# Shaping a nanobody against KhpA

The target was KhpA, a bacterial RNA-binding protein, and the sequence used may represent a single domain of it.

Target sequence: MEELMRLITSYIVDEPETIDIECNEEPNCQEVTLKVPEIYMGKVIGKNGRIAKAIRLIANVKTNKNSKKVYVNIVSKDG

Starting nanobody: EVQLVESGGGLVQPGGSLRLSCAASGFTNKYASMAWFRQAPGKEREGVSGILLYTGETYYADSVKGRFTISSDNAKNTVYLQMNSLRPEDTAVYYCARSEAYGNPLEGVGRYKYWGKGTLVTVSS

The two are predicted to dock like this:
Amino acid sequence: MEELMRLITSYIVDEPETIDIECNEEPNCQEVTLKVPEIYMGKVIGKNGRIAKAIRLIANVKTNKNSKKVYVNIVSKDG
Amino acid sequence: EVQLVESGGGLVQPGGSLRLSCAASGFTNKYASMAWFRQAPGKEREGVSGILLYTGETYYADSVKGRFTISSDNAKNTVYLQMNSLRPEDTAVYYCARSEAYGNPLEGVGRYKYWGKGTLVTVSS
Repeated sequence: MEELMRLITSYIVDEPETIDIECNEEPNCQEVTLKVPEIYMGKVIGKNGRIAKAIRLIANVKTNKNSKKVYVNIVSKDG
Repeated sequence: EVQLVESGGGLVQPGGSLRLSCAASGFTNKYASMAWFRQAPGKEREGVSGILLYTGETYYADSVKGRFTISSDNAKNTVYLQMNSLRPEDTAVYYCARSEAYGNPLEGVGRYKYWGKGTLVTVSS
């Protein structure tokens, strides 16, 4: 999960290394948190939330057939 | 100082309507999510409805879909819950809650850092 989120964010922001990615468990992550610098929050969410929705969809395609839904949380690194 | 203040609770007959308000003050994060939770006597607190403030995306528990509508007025820092077709089982203390995370607002009570004191809704004939 972390590698997937790192790949996705590299296409969204100029400095993807500034985004911290936390899973509640590996390899069966059920909750992923993206800690995003404030300057990138708008890009990661996207107009009308379309980028955040795409991230949520992609995160759930990678699950096993019997896996629980993966919840994506996006949090500002205060700054 | 950050604060969440609920209002609009009261006594209403079955089939009636109430509108709850949650006024938020002292918050600066526009990417936050807000939700209404409720707790009936002897029951655990449960998610009712939530909203993602930045985009306006709304979420509802199955038990209230079609009867309750959540909305926000970001200029007033206020979230509303319009409750229609009220039933005796809707009787509870309703709490406003806020999370600094953008994501599904009804997933997990523990993700909410900020809570109001609650407003009582009683649905009785």

The site spanned a helical surface, a loop and neighbouring β-strands. In the starting model, binder Tyr31 in CDR1 rested against target Glu38, Met41 and Ile45. From CDR2, Tyr54 met target Ile45, Thr55 met target Asn48, and Glu57 formed a salt bridge with target Arg56. From CDR3, Tyr102 lay against target Ile45, Ala52 and Ile74, while Glu107 engaged target Tyr71. Residues are numbered sequentially along each chain, not by an antibody scheme.

All structures and binding effects here were computed rather than measured, and may be mistaken. Each step was made on, and compared with, the current lead, meaning the best design up to that point.

## 1. Gly103→Ser and Arg111→Glu

Together, the CDR3 mutations Gly103→Ser and Arg111→Glu were predicted to leave binding about the same. Gly103 had only grazed target Val72 and Asn73, whereas serine settled against Asn73 and hydrogen-bonded to it. Position 111 lost its faint contact with that asparagine. Elsewhere, binder Glu107 gained a salt bridge to target Lys69, and binder Val109 reached target Glu31. The added contacts brought no net benefit, and neither mutation was kept.

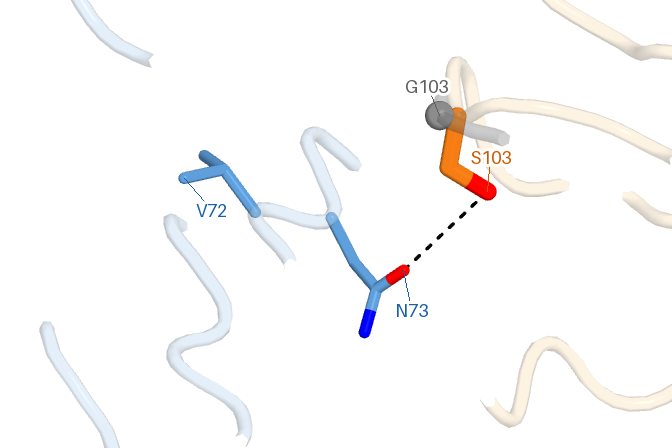
Gly103→Ser beside target Val72 and Asn73, with the old side chain in gray, the new one in orange and target residues in blue. Throughout, dashed lines are the polar contacts of just the one model drawn; a bond that most other predictions lack is treated as absent in the text.

## 2. Glu107→Val and Arg111→Gln

With Glu107→Val and Arg111→Gln, predicted binding hardly moved. Valine kept contact with target Tyr71 but gave up glutamate's hydrogen bond, while Gln111 merely brushed target Glu31 and Asn73. This suggested that the hydrogen bond was dispensable. The starting design remained the current lead.

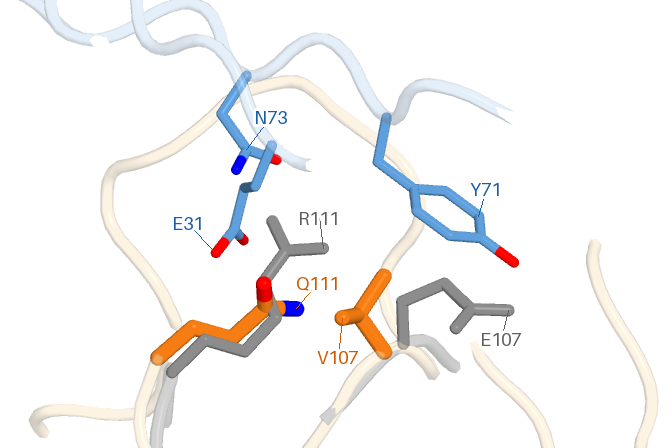
Arg111→Gln and Glu107→Val with target Glu31, Tyr71 and Asn73.

## 3. Tyr102→Gly and Gly103→His

Combining Tyr102→Gly with Gly103→His was predicted to weaken binding greatly. Tyr102 had nestled against target Ile45, Ala52 and Ile74, with a main-chain hydrogen bond to the backbone of Ile74. The variant could not be placed reliably and was dropped. Removing the ring probably uncovered this hydrophobic patch, although histidine might also have crowded the space near target Val72 and Asn73.

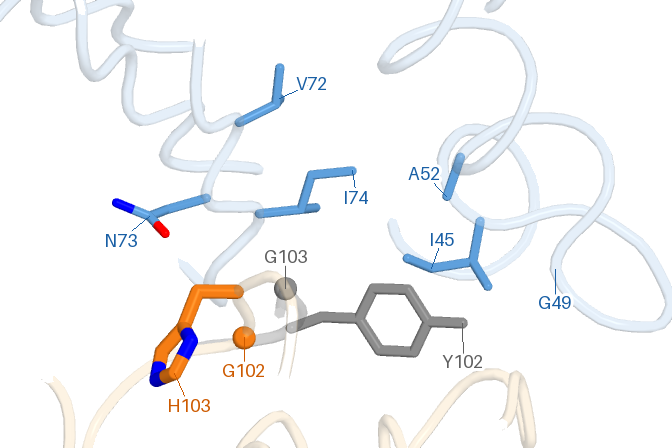
Tyr102→Gly and Gly103→His among target Ile45, Ala52, Val72, Asn73 and Ile74.

## 4. Glu57→Lys and Tyr102→Trp

The variant carrying Glu57→Lys and Tyr102→Trp was predicted to bind far more weakly and was discarded. No dependable binding geometry emerged, so only the old contacts offered clues. Lysine put a positive charge where glutamate had paired with target Arg56, and tryptophan may have been too bulky for the tyrosine's niche. Either could have been responsible.

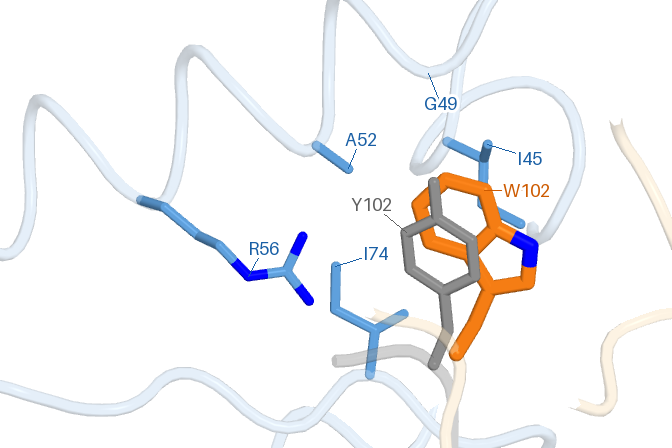
Tyr102→Trp with target Ile45, Gly49, Ala52, Arg56 and Ile74.

## 5. Tyr54→Gln and Tyr102→Gln

The modelled interface deteriorated sharply with Tyr54→Gln and Tyr102→Gln. Both tyrosines had leaned on target Ile45, and flexible, polar glutamines would be expected to cover that nonpolar side chain poorly. The nanobody's position became uncertain, and both tyrosines were retained.

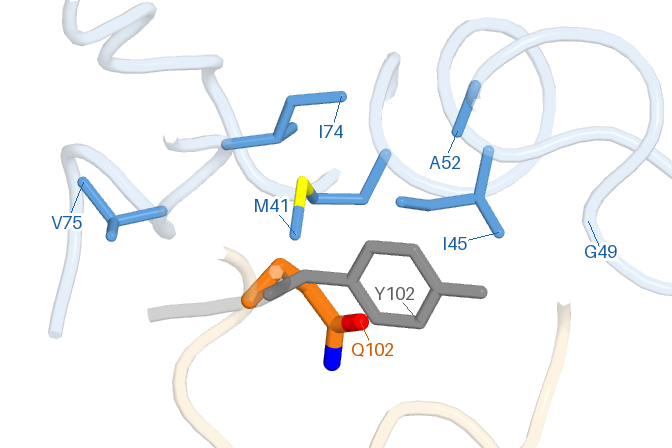
Tyr102→Gln near target Met41, Ile45, Ala52 and Ile74.

## 6. Glu107→Leu

On its own, Glu107→Leu in CDR3 was predicted to strengthen binding. Glutamate had both touched target Tyr71 and hydrogen-bonded to it; leucine kept only the packing. A sizeable nonpolar side chain may have suited the ring while avoiding the cost of partly burying a charge. The smaller valine had shown no such gain, though it came with a second mutation. The Leu107 design became the current lead.

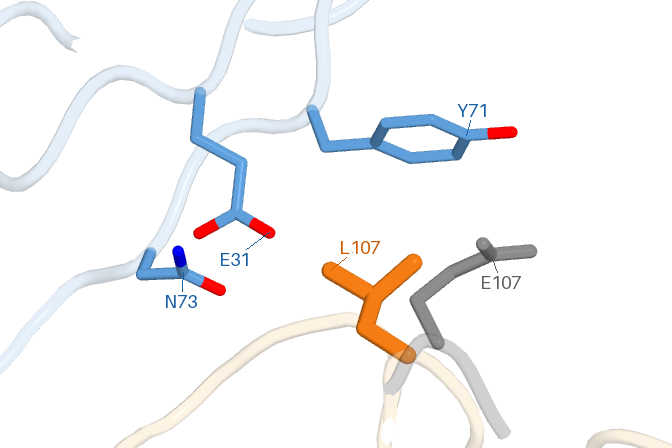
Glu107→Leu alongside target Glu31, Tyr71 and Asn73.

## 7. Glu57→Gln and Tyr102→Ile

Glu57→Gln with Tyr102→Ile was predicted to impair binding severely, and the pair was set aside. Glutamine removed the charge behind the salt bridge to target Arg56. Isoleucine was hydrophobic, but perhaps lacked the reach to span target Ile45, Ala52 and Ile74. No trustworthy model of the complex resulted, and the two effects could not be separated.

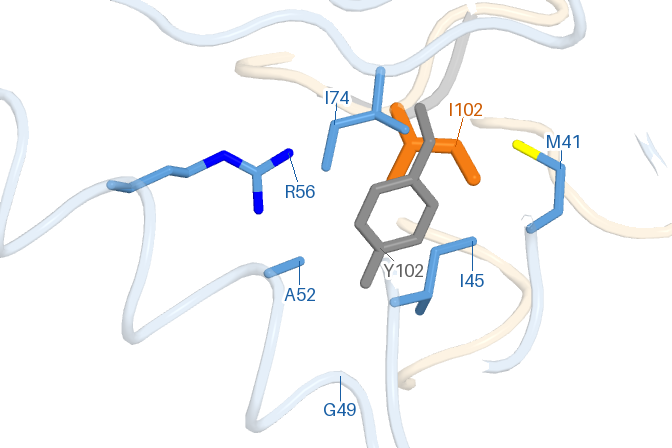
Tyr102→Ile with target Met41, Ile45, Ala52, Arg56 and Ile74.

## 8. Asn104→Tyr and Tyr112→Phe

Introducing Asn104→Tyr and Tyr112→Phe into CDR3 was predicted to boost binding. Asn104 had scarcely reached target Tyr71, whereas the new tyrosine lay against it. Binder Tyr54 also gained contact with target Asn48, and binder Leu107 with target Glu31. Position 112 had no lasting target contact in either form, so aromatic packing at 104 was the likelier explanation, though this step did not isolate it. Both mutations entered the current lead.

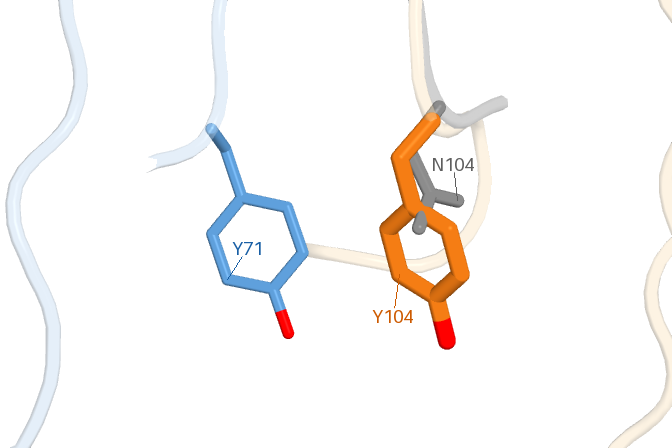
Asn104→Tyr next to target Tyr71.

## 9. Leu107→Glu

The reversion Leu107→Glu made little difference to predicted binding. Glutamate recovered its hydrogen bond to target Tyr71 but lost leucine's contact with target Glu31. Binder Tyr54 traded target Asn48 for Gly42, binder Tyr31 met target Glu38, and binder Glu57 formed a salt bridge with target Lys53. These adjustments may have compensated, making leucine's earlier advantage dependent on its surroundings. Leu107 stayed.

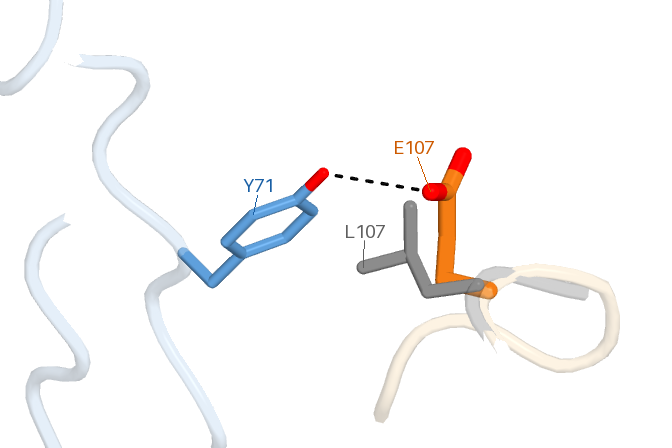
Leu107→Glu beside target Tyr71, with the old binder laid onto the new pose.

## 10. Val109→Lys

Val109→Lys in CDR3 was predicted to diminish binding and was not adopted. Neither side chain engaged the target steadily. Binder Arg111 lost the hydrogen bond it made to target Asn73 in the current lead, while new ones linked binder Tyr59 to target Arg56 and the backbone of binder Tyr104 to Asn73. An unpaired charge may have disturbed the loop, but the contacts gave no clear explanation.

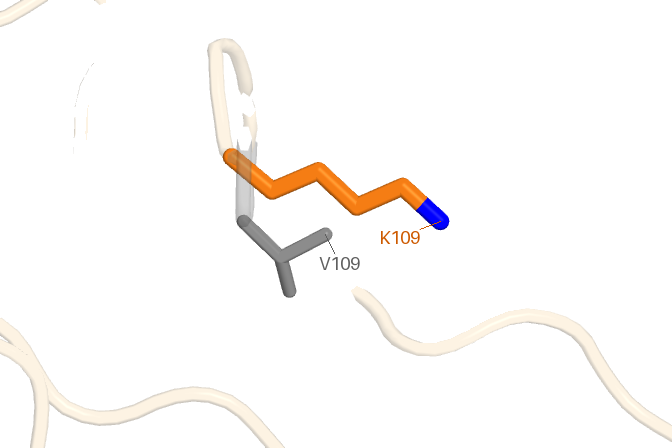
Val109→Lys, with no target residue close enough to be drawn.

## 11. Glu57→Ser and Tyr104→Asp

With Glu57→Ser and Tyr104→Asp, the nanobody was predicted to bind much more weakly. Position 57 exchanged a glancing contact with target Arg56 for one with Asn48. Asp104 still touched target Tyr71, but a small carboxylate was probably a poor substitute for a ring. Despite some new contacts elsewhere, binder Tyr54, Leu107 and Arg111 lost their respective interactions with target Asn48, Glu31 and Asn73. The current lead stood.

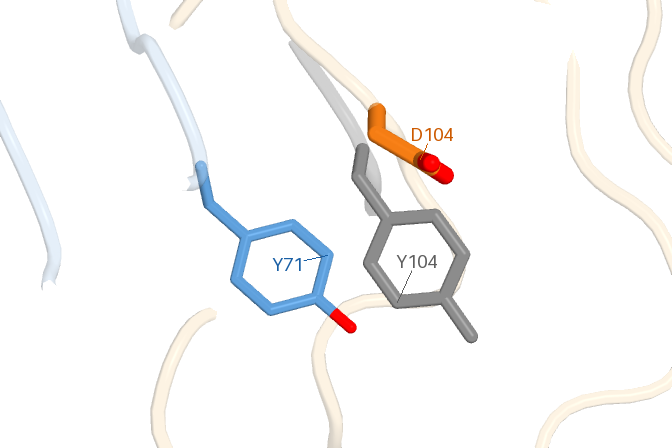
Tyr104→Asp beside target Tyr71.

## 12. Leu107→Glu and Lys113→His

Predicted binding held roughly steady after Leu107→Glu and Lys113→His. As in step 9, Glu107 hydrogen-bonded to target Tyr71, binder Tyr31 engaged target Glu38, and binder Glu57 paired with target Lys53, while Leu107's contact with target Glu31 disappeared. Position 113 in CDR3 had no stable target partner before or after. Neither mutation was carried forward.

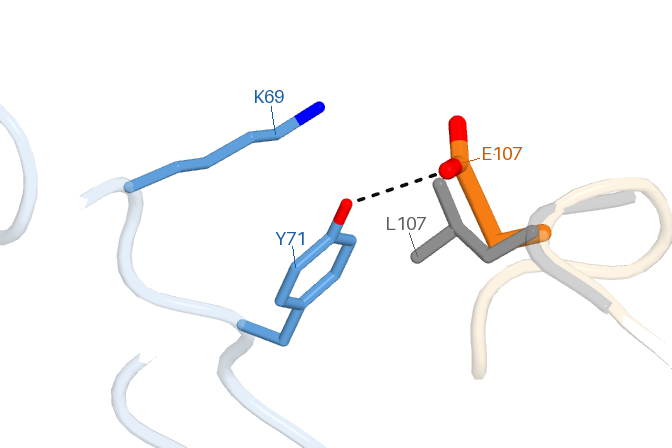
Leu107→Glu near target Lys69 and Tyr71, with the old binder superimposed on the new pose.

## 13. Tyr104→Asp

Made alone, Tyr104→Asp was predicted to weaken binding. Aspartate did not maintain the contact with target Tyr71, and binder Tyr54 slipped off target Asn48. This isolated the value of Tyr104, which was kept. The loss was milder than in step 11, suggesting that Glu57→Ser had added to the damage there.

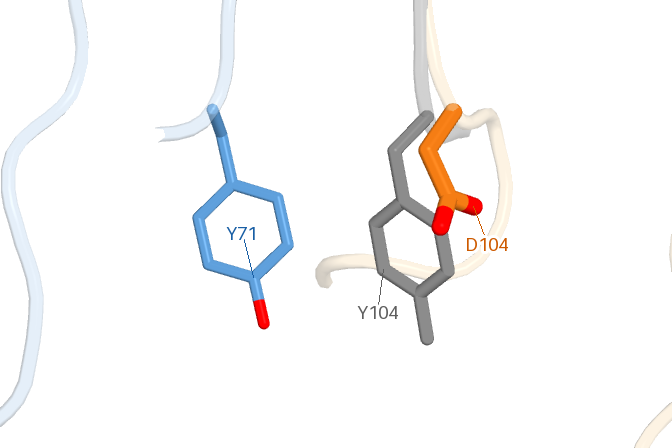
Tyr104→Asp shown with target Tyr71.

## 14. Tyr31→Asn and Glu100→Leu

Tyr31→Asn in CDR1 and Glu100→Leu in CDR3 were together predicted to diminish binding drastically. Tyr31 had covered target Met41 and Ile45, nonpolar residues that a short amide would probably shield poorly. Glu100 had only skimmed target Ile74 and Val75, but could have mattered to the loop's shape. The variant found no convincing placement and was rejected.

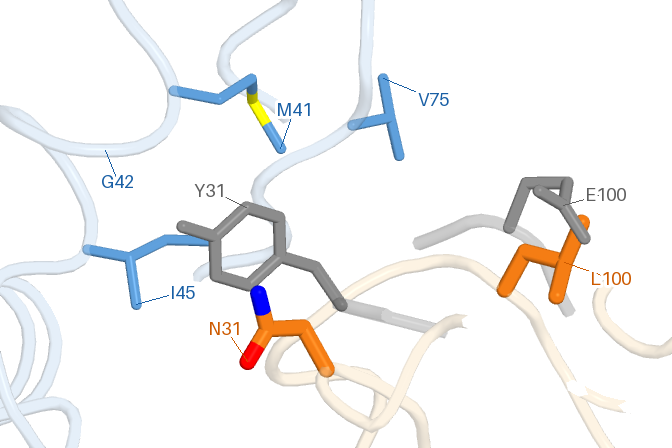
Tyr31→Asn and Glu100→Leu with target Met41, Gly42, Ile45 and Val75.

## 15. Glu100→Ser and Arg111→Glu

Under Glu100→Ser and Arg111→Glu, the modelled interface deteriorated badly, leaving the binding geometry unresolved. Arg111 had hydrogen-bonded to target Asn73, although glutamate there had been tolerated in the different setting of step 1. The marginal target contacts of Glu100 did not explain so large a loss; again, it may have supported the fold of CDR3. Both mutations were dropped.

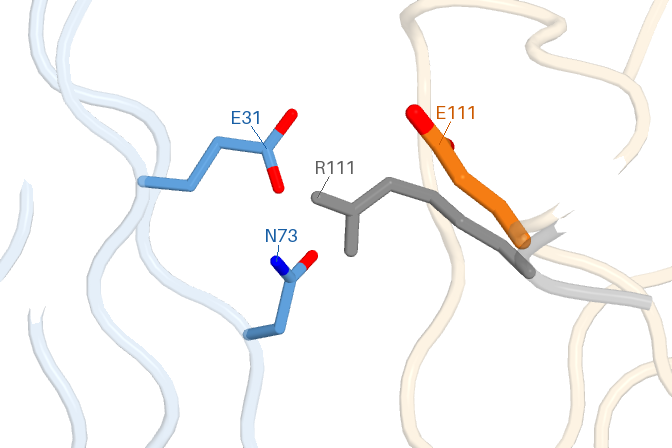
Arg111→Glu near target Glu31 and Asn73, with the variant laid onto the earlier design's pose.

## 16. Glu100→Asp and Tyr102→Leu

Pairing Glu100→Asp with Tyr102→Leu was predicted to impair binding heavily. No reliable complex was obtained, even though charge was preserved at 100 and hydrophobicity at 102. Length and shape therefore seemed to matter, plausibly where the tyrosine ring had fitted against target Ile45, Ala52 and Ile74. The current lead was unchanged.

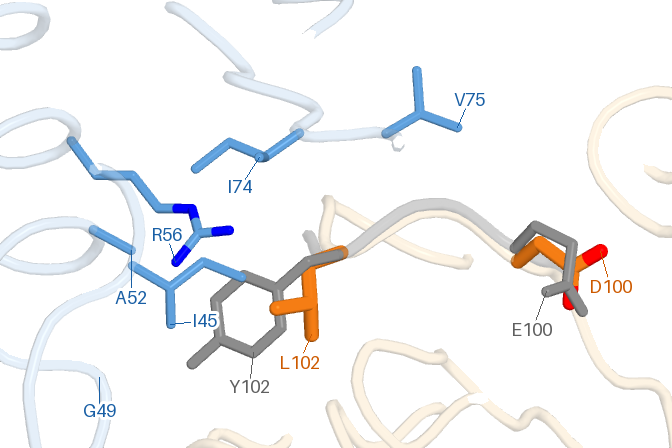
Tyr102→Leu and Glu100→Asp among target Ile45, Ala52, Arg56, Ile74 and Val75.

## 17. Tyr102→Ile and Tyr104→Gln

A design with Tyr102→Ile and Tyr104→Gln was predicted to bind far more weakly and went no further. It lacked both the ring at the target's Ile45 patch and the ring beside target Tyr71, and its orientation could not be established. Every variant replacing Tyr102 had fared very poorly, which strongly implicated that residue, although each carried a second mutation.

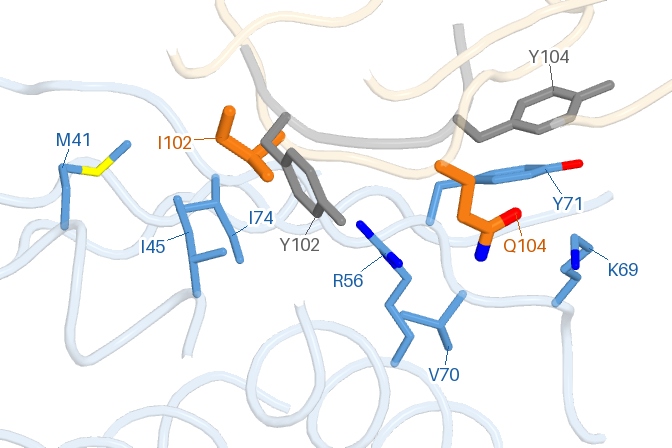
Tyr102→Ile and Tyr104→Gln with target Met41, Ile45, Arg56, Tyr71 and Ile74.

## 18. Val109→Lys and Gly110→Pro

Val109→Lys together with Gly110→Pro was predicted to improve binding, and both joined the current lead. Neither CDR3 position had previously held a steady target contact. Now the nanobody shifted: Lys109 lay against target Glu31 and Tyr71 and formed a salt bridge with Glu31, while Pro110 rested on target Asn73. Binder Tyr31 gained a hydrogen bond to target Glu38, and binder Tyr54 moved from target Asn48 to Gly42. In exchange, binder Leu107 left Glu31 and binder Arg111 lost its hydrogen bond to Asn73.

Lysine alone had been unfavourable in step 10. Replacing flexible glycine with proline may have reshaped the loop so that the charge could reach a partner, although proline was never tested alone.

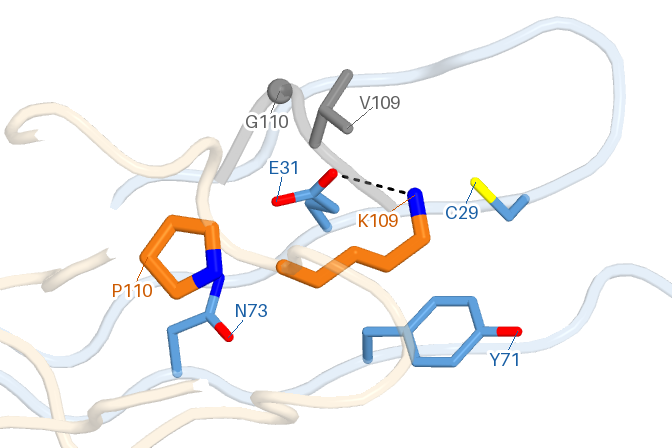
Val109→Lys and Gly110→Pro with target Cys29, Glu31, Tyr71 and Asn73, the old binder laid onto the new pose.

## The resulting design and its lessons

The design from step 18 was the best overall and was predicted to bind far more tightly than the starting nanobody. It carried Asn104→Tyr, Glu107→Leu, Val109→Lys, Gly110→Pro and Tyr112→Phe.

Final sequence: EVQLVESGGGLVQPGGSLRLSCAASGFTNKYASMAWFRQAPGKEREGVSGILLYTGETYYADSVKGRFTISSDNAKNTVYLQMNSLRPEDTAVYYCARSEAYGYPLLGKPRFKYWGKGTLVTVSS

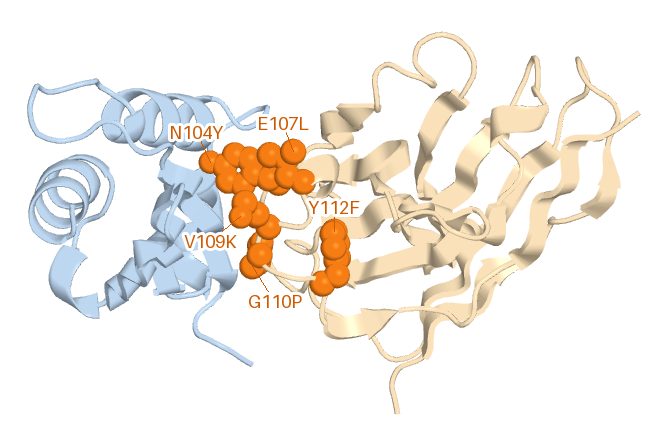
The whole final complex, with the target in pale blue, the binder in pale orange and side chains that differ from the start as orange spheres.

The predictions favoured aromatic coverage of KhpA's nonpolar surface. Binder Tyr102 appeared central, lying across target Ile45, Ala52, Arg56 and Ile74 and pairing with the Ile74 backbone, while binder Tyr31 and Tyr54 also covered Ile45. Binder Tyr104, the only tyrosine replaced on its own, ended up against target Arg56, Tyr71 and Val72, hydrogen-bonding to Arg56 and the Val72 backbone.

Around this core, the models favoured an acidic residue at binder position 57, facing target Lys53 or Arg56, and a lysine at 109 facing target Glu31, provided it came with Pro110. Position 107 was more forgiving: leucine suited target Tyr71, but glutamate did about as well in a later background.

The predictions argued against replacing the interface tyrosines, putting aspartate at 104, or adding Lys109 by itself. They also counselled caution with binder Glu100: its target contacts were slight, yet every pair of mutations that altered it was predicted to weaken binding greatly.